# Mutations at the interface of a minibinder with ribosomal protein bS16

A serine near the start of a helix is the focal point of this site on the bacterial small ribosomal subunit protein bS16. In the starting model, it forms hydrogen bonds with a binder glutamate while aliphatic binder side chains gather around it. The binder is a helical miniprotein of 69 residues that meets the target mainly through helix 3, with support from helix 2. All structures and binding effects described here are computational predictions, not measurements.

Target sequence: MVKIRLARKGRTHYAQYRIVVSDSRRIPNSAALVQLGSYDPNANTCTINEEEALKWLLQGAIPSDSVKTLLSKQGIYKKFLDAKLAAKKANKEAK

Starting binder sequence: SMKELKEEYKKKKKEYEKMVKSFSPEHQLMYLEMLKAVDNNKEDDEEFEILYLIFVNWFKDLLEEEQNQ

The two are predicted to dock like this:
């Protein structure tokens, strides 16, 4: 199962996170396939590579609740849902 | 500690809930969705910590939006 999660970095009192894609089936524990971006709760800044995030979501990657929240705030999760619907309609019409 | 963080979350929920009652219906829904995300992860310490930090920051933004309406 391919997941998108936040991976902690930085020290205990200054948390920072990487937004990463990982595969729980192949890579035991915490090794990331791809880094999509970062989240700094101290500065309230979030950077996500939208194109890569959409690619992994459309391939079935499952975002954690924290990642889903960040994607929603950036408007990326809505774009994913819209793209998913468009692909479903295209498949029906191509049959 | 996780105990302190969870107690802090309970205090924040009580405080925010009082303010949210006067928010627009759209902002009330956004608050409830965020609350659901945090509440669903109380048994996952790492995810709970992340969601709590997002929750506090998100509420500050939501409050500013409400005050600017």
């Amino acid at each position: 199962m391919v997941k998108i999660r936040l991976a902690r970095k930085g020290r205990t009192h200054y948390a920072q996170y990487r937004i990463v894609v990982s595969d729980s089936r192949r890579i035991p524990n915490s090794a990331a396939l791809v880094q999509l971006g970062s989240y700094d709760p101290n500065a309230n800044t979030c950077t996500i590579n939208e194109e890569e995030a959409l690619k992994w979501l459309l391939q079935g990657a499952i975002p954690s609740d924290s990642v889903k929240t960040l994607l929603s705030k950036q408007g990326i999760y809505k774009k994913f849902l819209d793209a998913k619907l468009a692909a479903k309609k295209a498949n029906k019409e191509a049959k | 500690s996780m105990k302190e963080l969870k107690e802090e979350y309970k205090k924040k929920k009580k405080e925010y809930e009082k303010m949210v009652k006067s928010f627009s219906p759209e902002h009330q829904l956004m608050y409830l969705e965020m609350l659901k995300a945090v509440d669903n992860n109380k048994e996952d310490d790492e995810e709970f910590e992340i969601l709590y930090l997002i929750f506090v920051n998100w509420f500050k933004d939501l409050l500013e939006e409400e005050q600017n309406q």

Each design adds mutations to the current lead, meaning the best binder so far, and is compared with it. The starting binder is the first lead.

## Helix 3 along the target's strands and loops

Design 1 combines E49L, L53A and D61F and is strongly disfavored by the calculation. The binder gives up the salt bridges from E49 to target R8 and from D61 to target K73, and neither hydrophobic replacement finds a substantial contact. A53 only grazes target Y39 and P41, whereas leucine rests against the proline. A new hydrogen bond from binder N57 to target N44 does not compensate, and the cost cannot be divided among the mutations.

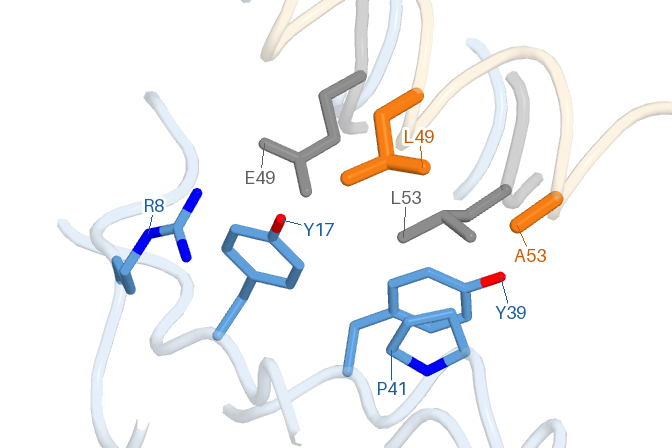
L53A and E49L near target R8, Y17, Y39 and P41, with old side chains in gray, new ones in orange and target residues in blue. Each close-up shows one of several predicted models, with close polar atoms joined by dashes; only those that persist from model to model count as bonds in the text.

Design 2 carries E47S, which the calculation treats as roughly neutral. Binder E47 hydrogen-bonds to target S64 and S66 and to the backbone of D65 and S66, as suits a carboxylate at the start of a helix. With serine, the binder adopts a different pose, in which S47 merely brushes target N44. The tie therefore does not show that the glutamate is dispensable in the original pose, and the mutation is not kept.

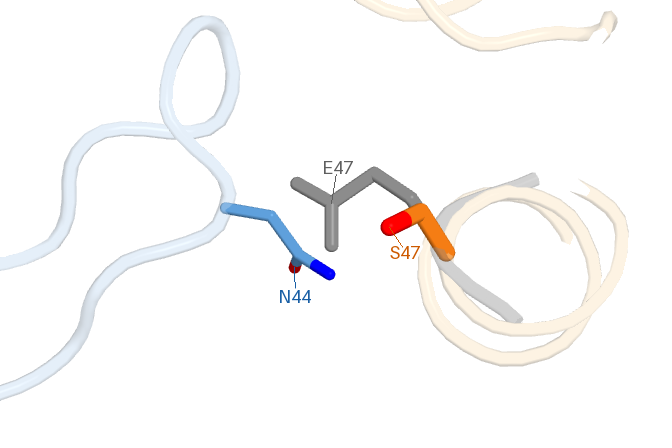
E47S and target N44, with the old binder laid onto the new pose.

In design 3, N57D is strongly disfavored. Binder N57 hydrogen-bonds to the backbone of target P41 and lies against target N44, but the aspartate variant cannot be placed reliably. A proline backbone offers only a hydrogen-bond acceptor, so replacing the amide donor with a negative charge plausibly creates a mismatch.

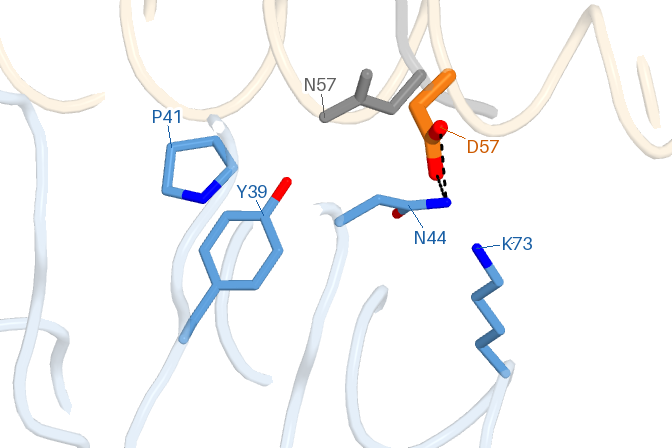
N57D with target Y39, P41, N44 and K73.

The calculation is indifferent to L53M, design 4. Methionine keeps the leucine's contact with target P41 and also reaches target Y17, while binder E49 loses its salt bridge to target R8. The gain and loss may offset each other, and the current lead stays.

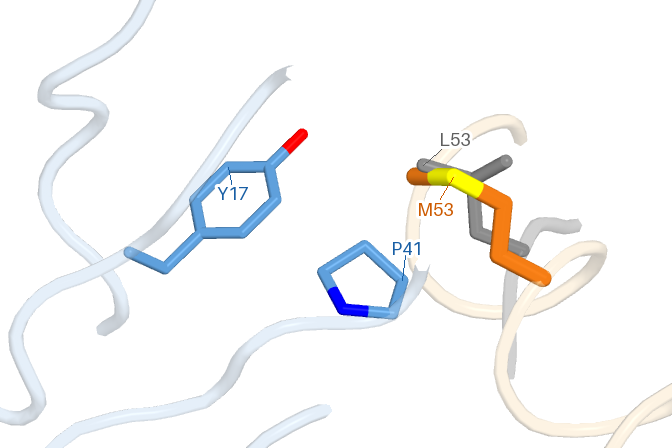
L53M beside target Y17 and P41.

Design 5 introduces I50W and is heavily disfavored. Binder I50 sits against target L6, Y17 and S66, spanning strand and helix. Tryptophan keeps L6 and Y17 but loses S66, and binder W58 parts from target T69. The bulky indole may fit this space poorly enough to disturb the seating of helix 3.

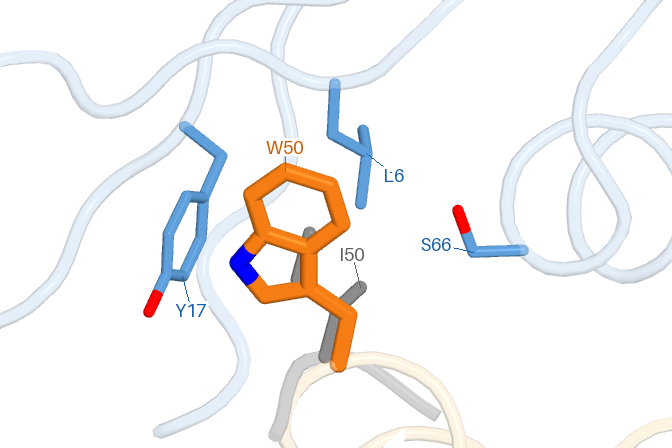
I50W among target L6, Y17 and S66.

## The far end of helix 3 and the polar rim

Design 6, with N41F, W58H and D61S, is disfavored by a wide margin. In the current lead, N41 on helix 2 hydrogen-bonds to target D65, W58 lies against target T69, and D61 pairs with target K73. Replacing them together leaves no dependable model of the complex. Lost polar pairing may contribute, but no single mutation can be blamed.

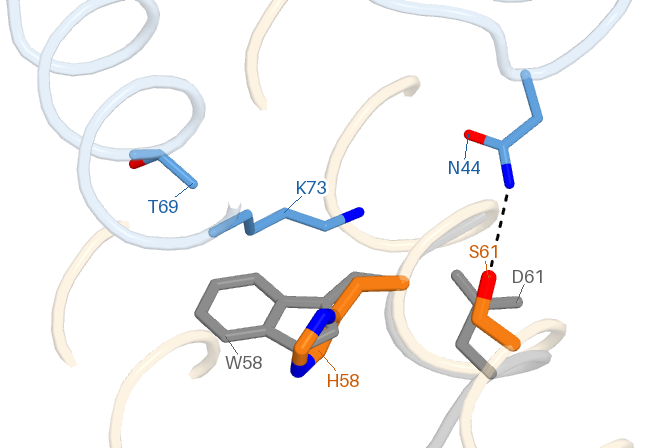
D61S and W58H with target N44, T69 and K73.

N57L, design 7, is disfavored by the calculation. Leucine makes nonpolar contact with target P41 but cannot hydrogen-bond to its backbone, and the contact with target N44 disappears. Together with N57D, this suggests that the position needs a hydrogen-bond donor, which neither similarly sized replacement supplies.

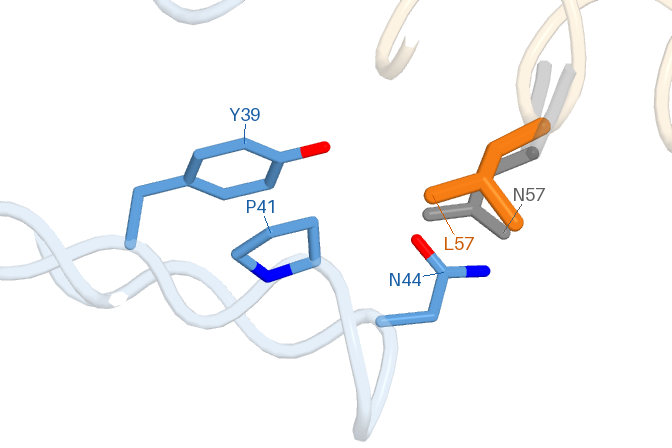
N57L near target Y39, P41 and N44.

Design 8 makes the mutation D61E and is neither favored nor disfavored. The longer acid preserves the salt bridge to target K73 and adds a hydrogen bond to target N44, while the bridge from binder E49 to target R8 is lost. Either acid appears acceptable here. The starting binder remains the current lead.

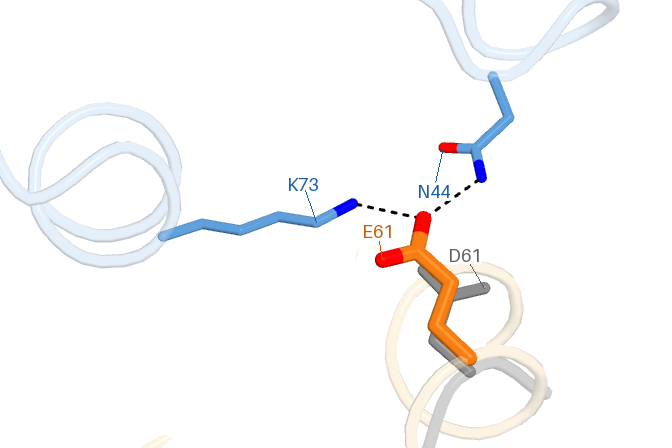
D61E with target N44 and K73.

## The nonpolar center and its neighbors

Design 9 combines A37T, E46D and L53F and is favored by the calculation. On helix 2, T37 settles against target D65, which alanine only skims. F53 maintains the contact with target P41, and position 46 has no persistent partner before or after. Elsewhere, binder E49 gains a hydrogen bond to target Y17, and binder W58 leaves target T69. Fuller packing at 37 or 53 could explain the gain, although no design isolates either. All three mutations are carried forward in the new lead.

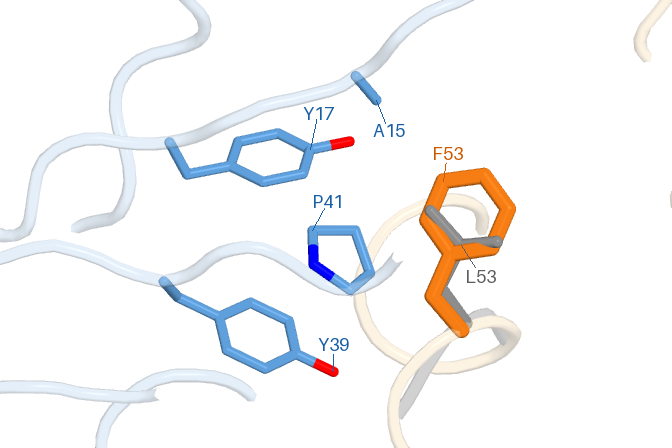
L53F with target A15, Y17, Y39 and P41.

Design 10 adds M34F, I50V and F53V, a set that the calculation disfavors. F34 on helix 2 still meets target T69, and V53 still meets target P41, but V50 no longer reaches target S66. The binder also loses the hydrogen bond from E49 to target Y17 and the contact between I54 and target T69, both present in the current lead. The valines may underfill the interface, though M34F could share the responsibility.

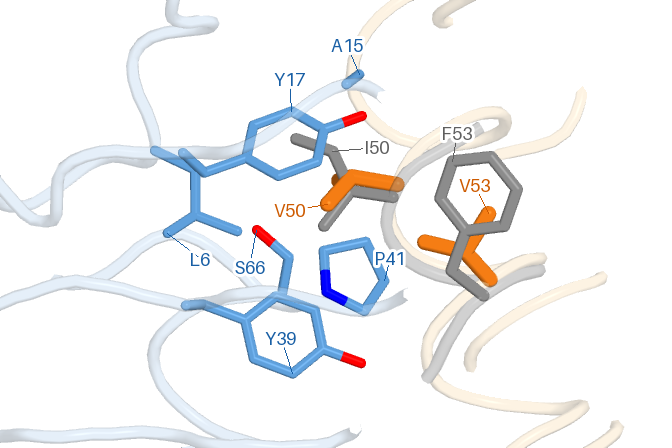
I50V and F53V with target L6, A15, Y17, Y39, P41 and S66.

I54M alone, design 11, is strongly disfavored. Methionine touches the same target residues as isoleucine, namely Y39, S66, T69 and L70, while binder M34 loses its contact with target T69. These contacts explain little of so large a penalty. One possibility is that the compact, branched isoleucine fits this hollow in a way that a longer, flexible chain cannot.

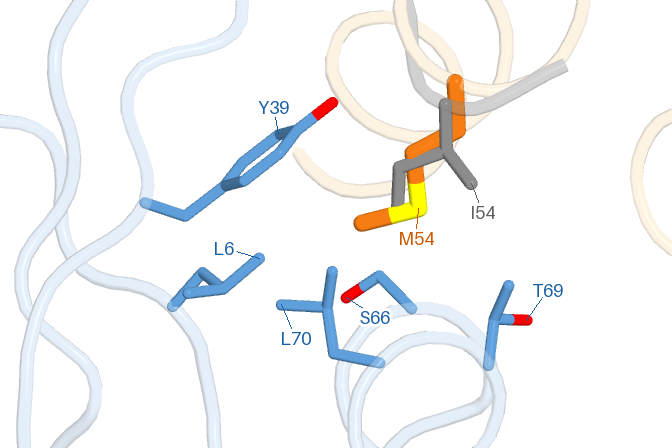
I54M among target L6, Y39, S66, T69 and L70.

## Tyrosines outside the contact surface

Design 12 carries Y16F and is sharply disfavored by the calculation. Binder Y16, on helix 1, has no lasting contact with the target, yet removing its hydroxyl leaves the binder without a reliable placement. Interface contacts do not explain this. The hydroxyl might support the binder's own fold.

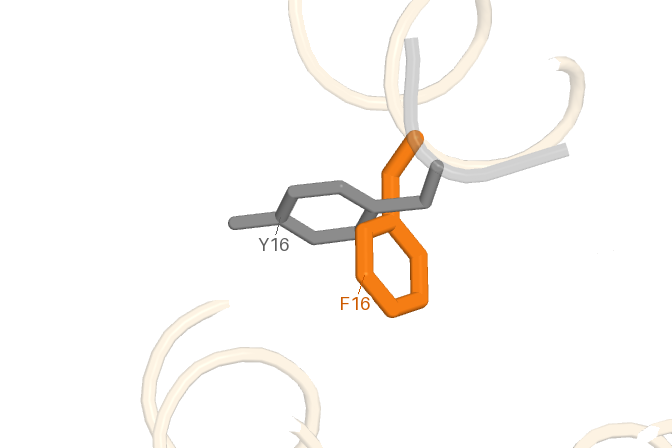
Y16F, with the variant laid onto the earlier design's pose and no target residue close enough to draw.

For design 13, Y52F, the calculation shows no real preference. Neither ring at this helix 3 position engages the target steadily, and the mutation is not retained. The same chemical change thus has very different effects at binder positions 16 and 52, so a lack of target contact does not by itself make a position free to vary.

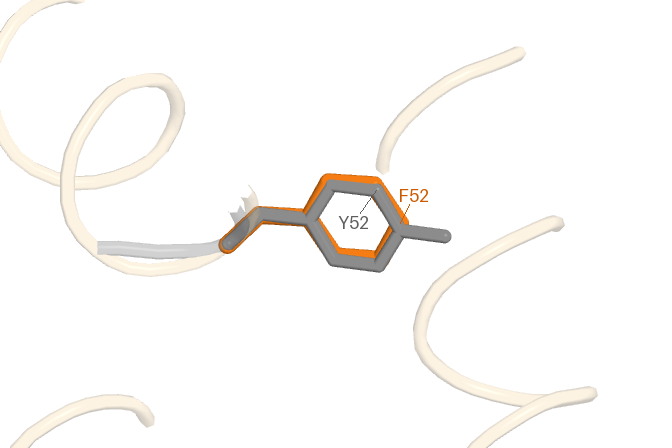
Y52F, with no target residue near enough to be shown.

## The face against the target helix

M34H in design 14 is strongly disfavored. Binder M34 leans on target T69 from helix 2, and the histidine variant yields no trustworthy arrangement of the two proteins. A polar, rigid imidazole is probably a poor substitute for a pliable nonpolar chain at this spot.

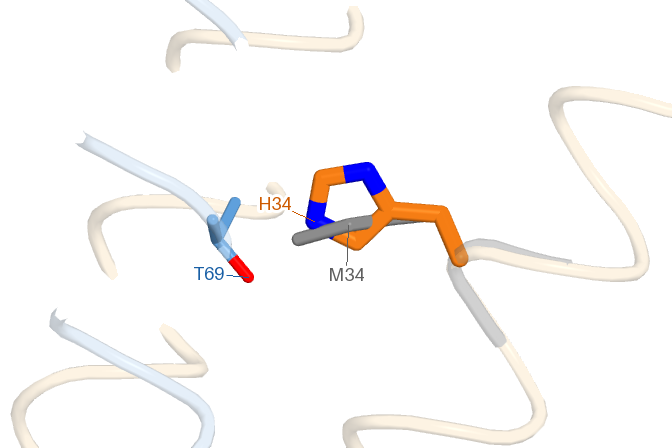
M34H and target T69, with the variant laid onto the earlier design's pose.

Design 15 brings together E47K, I50E and D61S, and the calculation disfavors it heavily. K47 loses the glutamate's hydrogen bonds to target S64 through S66. E50 keeps the isoleucine's neighbors and hydrogen-bonds to target S66, but it places a charge against target L6 and Y17. S61 holds target K73 by a hydrogen bond in place of a salt bridge. New contacts from binder F53 to target A15 and from binder N57 to target Y39 do not rescue the design, and any of the charge changes could be costly.

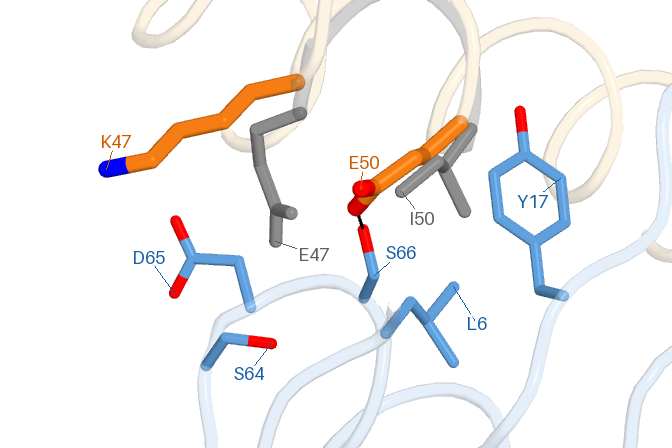
I50E and E47K with target L6, Y17, S64, D65 and S66.

With I54Y, design 16 is strongly disfavored. Binder I54 is enclosed by target Y39, S66, T69 and L70, and the tyrosine variant cannot be positioned with confidence. The long ring and its hydroxyl probably do not fit, which agrees with the strict shape preference inferred from I54M.

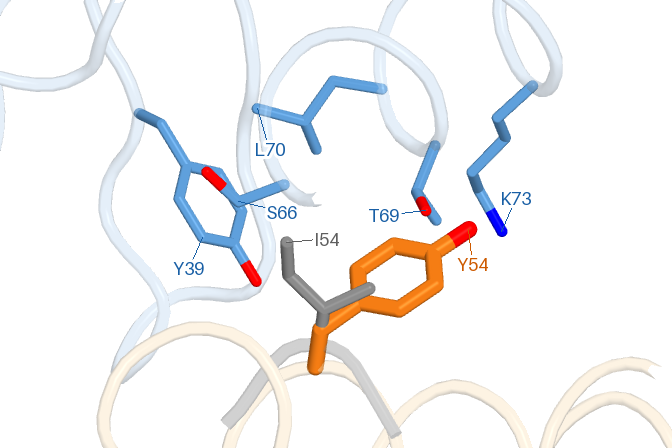
I54Y with target Y39, S66, T69, L70 and K73.

Design 17, D61A, is disfavored by the calculation. Alanine removes the salt bridge to target K73 and offers no stable contact in return. Packing also lapses between binder E47 and target S66 and between binder I54 and target T69. Since glutamate is tolerated in design 8, the negative charge seems to matter more than side-chain length, perhaps by holding this end of helix 3 in place.

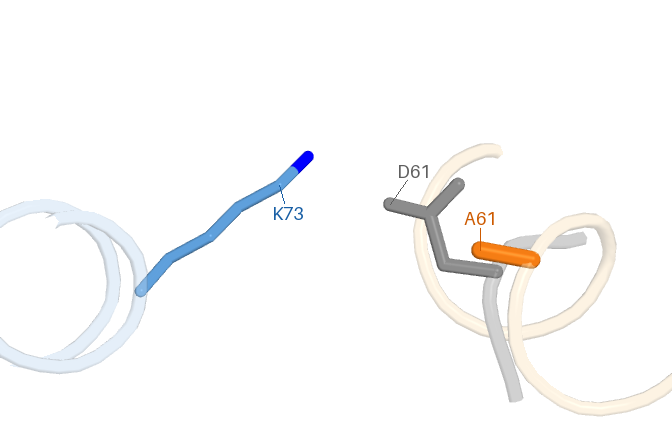
D61A opposite target K73.

Design 18, I50F, is favored by the calculation. Phenylalanine retains the contacts with target L6, Y17 and S66 and extends to target R8. Binder D46 now forms a salt bridge with that arginine, and binder N57 gains a hydrogen bond to target Y39, although binder E47 loses its packing against target S66. A single nonpolar ring appears to fill the space while still spanning strand and helix, whereas the larger tryptophan, tested in the starting binder, loses the serine. This design becomes the current lead.

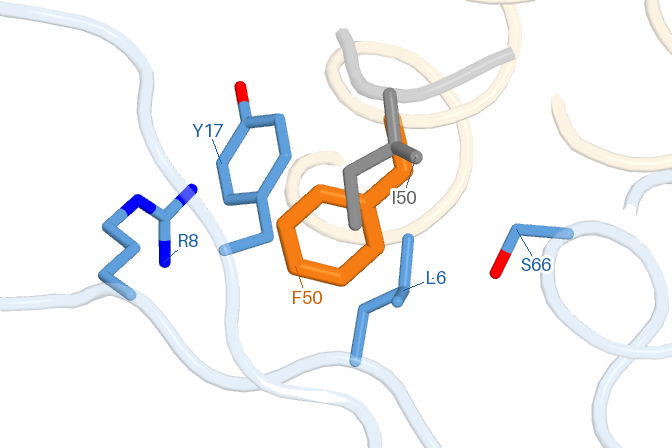
I50F among target L6, R8, Y17 and S66.

Design 19 combines M34L, I54M and D61E and is disfavored by a large margin. L34 loses target T69, M54 keeps target T69 and L70 but not Y39 or S66, and binder F50 separates from target R8. E61 preserves the salt bridge to target K73 and hydrogen-bonds to target N44. On earlier leads, I54M alone is very costly and D61E alone is neutral, so I54M is the likeliest cause, with M34L a possible contributor. None of these mutations is kept.

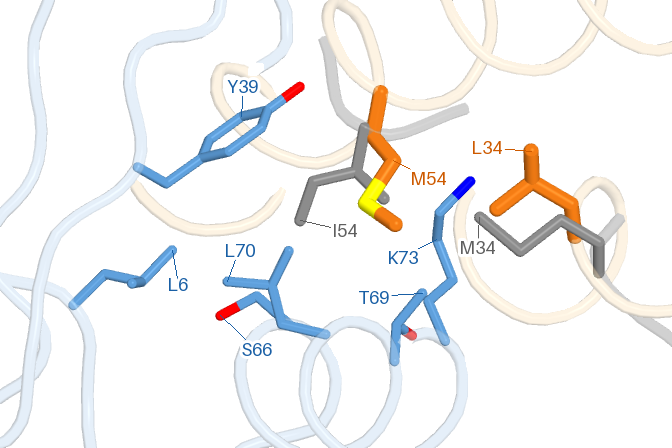
I54M and M34L with target L6, Y39, S66, T69, L70 and K73.

## The interface as a whole

The best binder overall is design 18, which carries A37T, E46D, I50F and L53F. The calculation strongly favors it over the starting binder, and its interface is predicted with confidence.

Final binder sequence: SMKELKEEYKKKKKEYEKMVKSFSPEHQLMYLEMLKTVDNNKEDDDEFEFLYFIFVNWFKDLLEEEQNQ

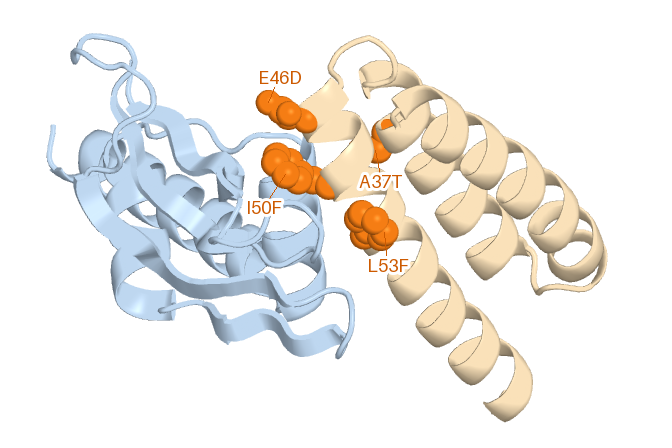
The final complex, with the target in pale blue, the binder in pale orange and the side chains that differ from the start as orange spheres.

The predictions favor a closely fitted nonpolar center on binder helix 3. Position 54 prefers isoleucine against target Y39, S66, T69 and L70, and position 50 prefers phenylalanine against target L6, R8, Y17 and S66. Position 53, over target P41, is more permissive and accepts leucine, methionine or phenylalanine. On helix 2, the preferred design keeps M34 against target T69 and places T37 and N41 at target D65, although the latter two positions are never varied alone.

Around this center, the predictions favor matched polar partners: an amide donor at binder position 57 for the backbone of target P41, and an acid at 61 for target K73. Binder E47 hydrogen-bonds to target S64 and S66 in the retained pose, though serine does about as well in a different one. Binder D46 and E49 pair with target R8, but the E49 bridge can disappear without a net penalty.

The changes to avoid, by these predictions, are methionine or tyrosine at binder position 54, tryptophan at 50, histidine at 34, aspartate or leucine at 57, and loss of the charge at 61. Small side chains at 50 and 53, an acid at 50 and lysine at 47 are also suspect, though they appear only in combinations. Away from the interface, the calculation favors keeping binder Y16.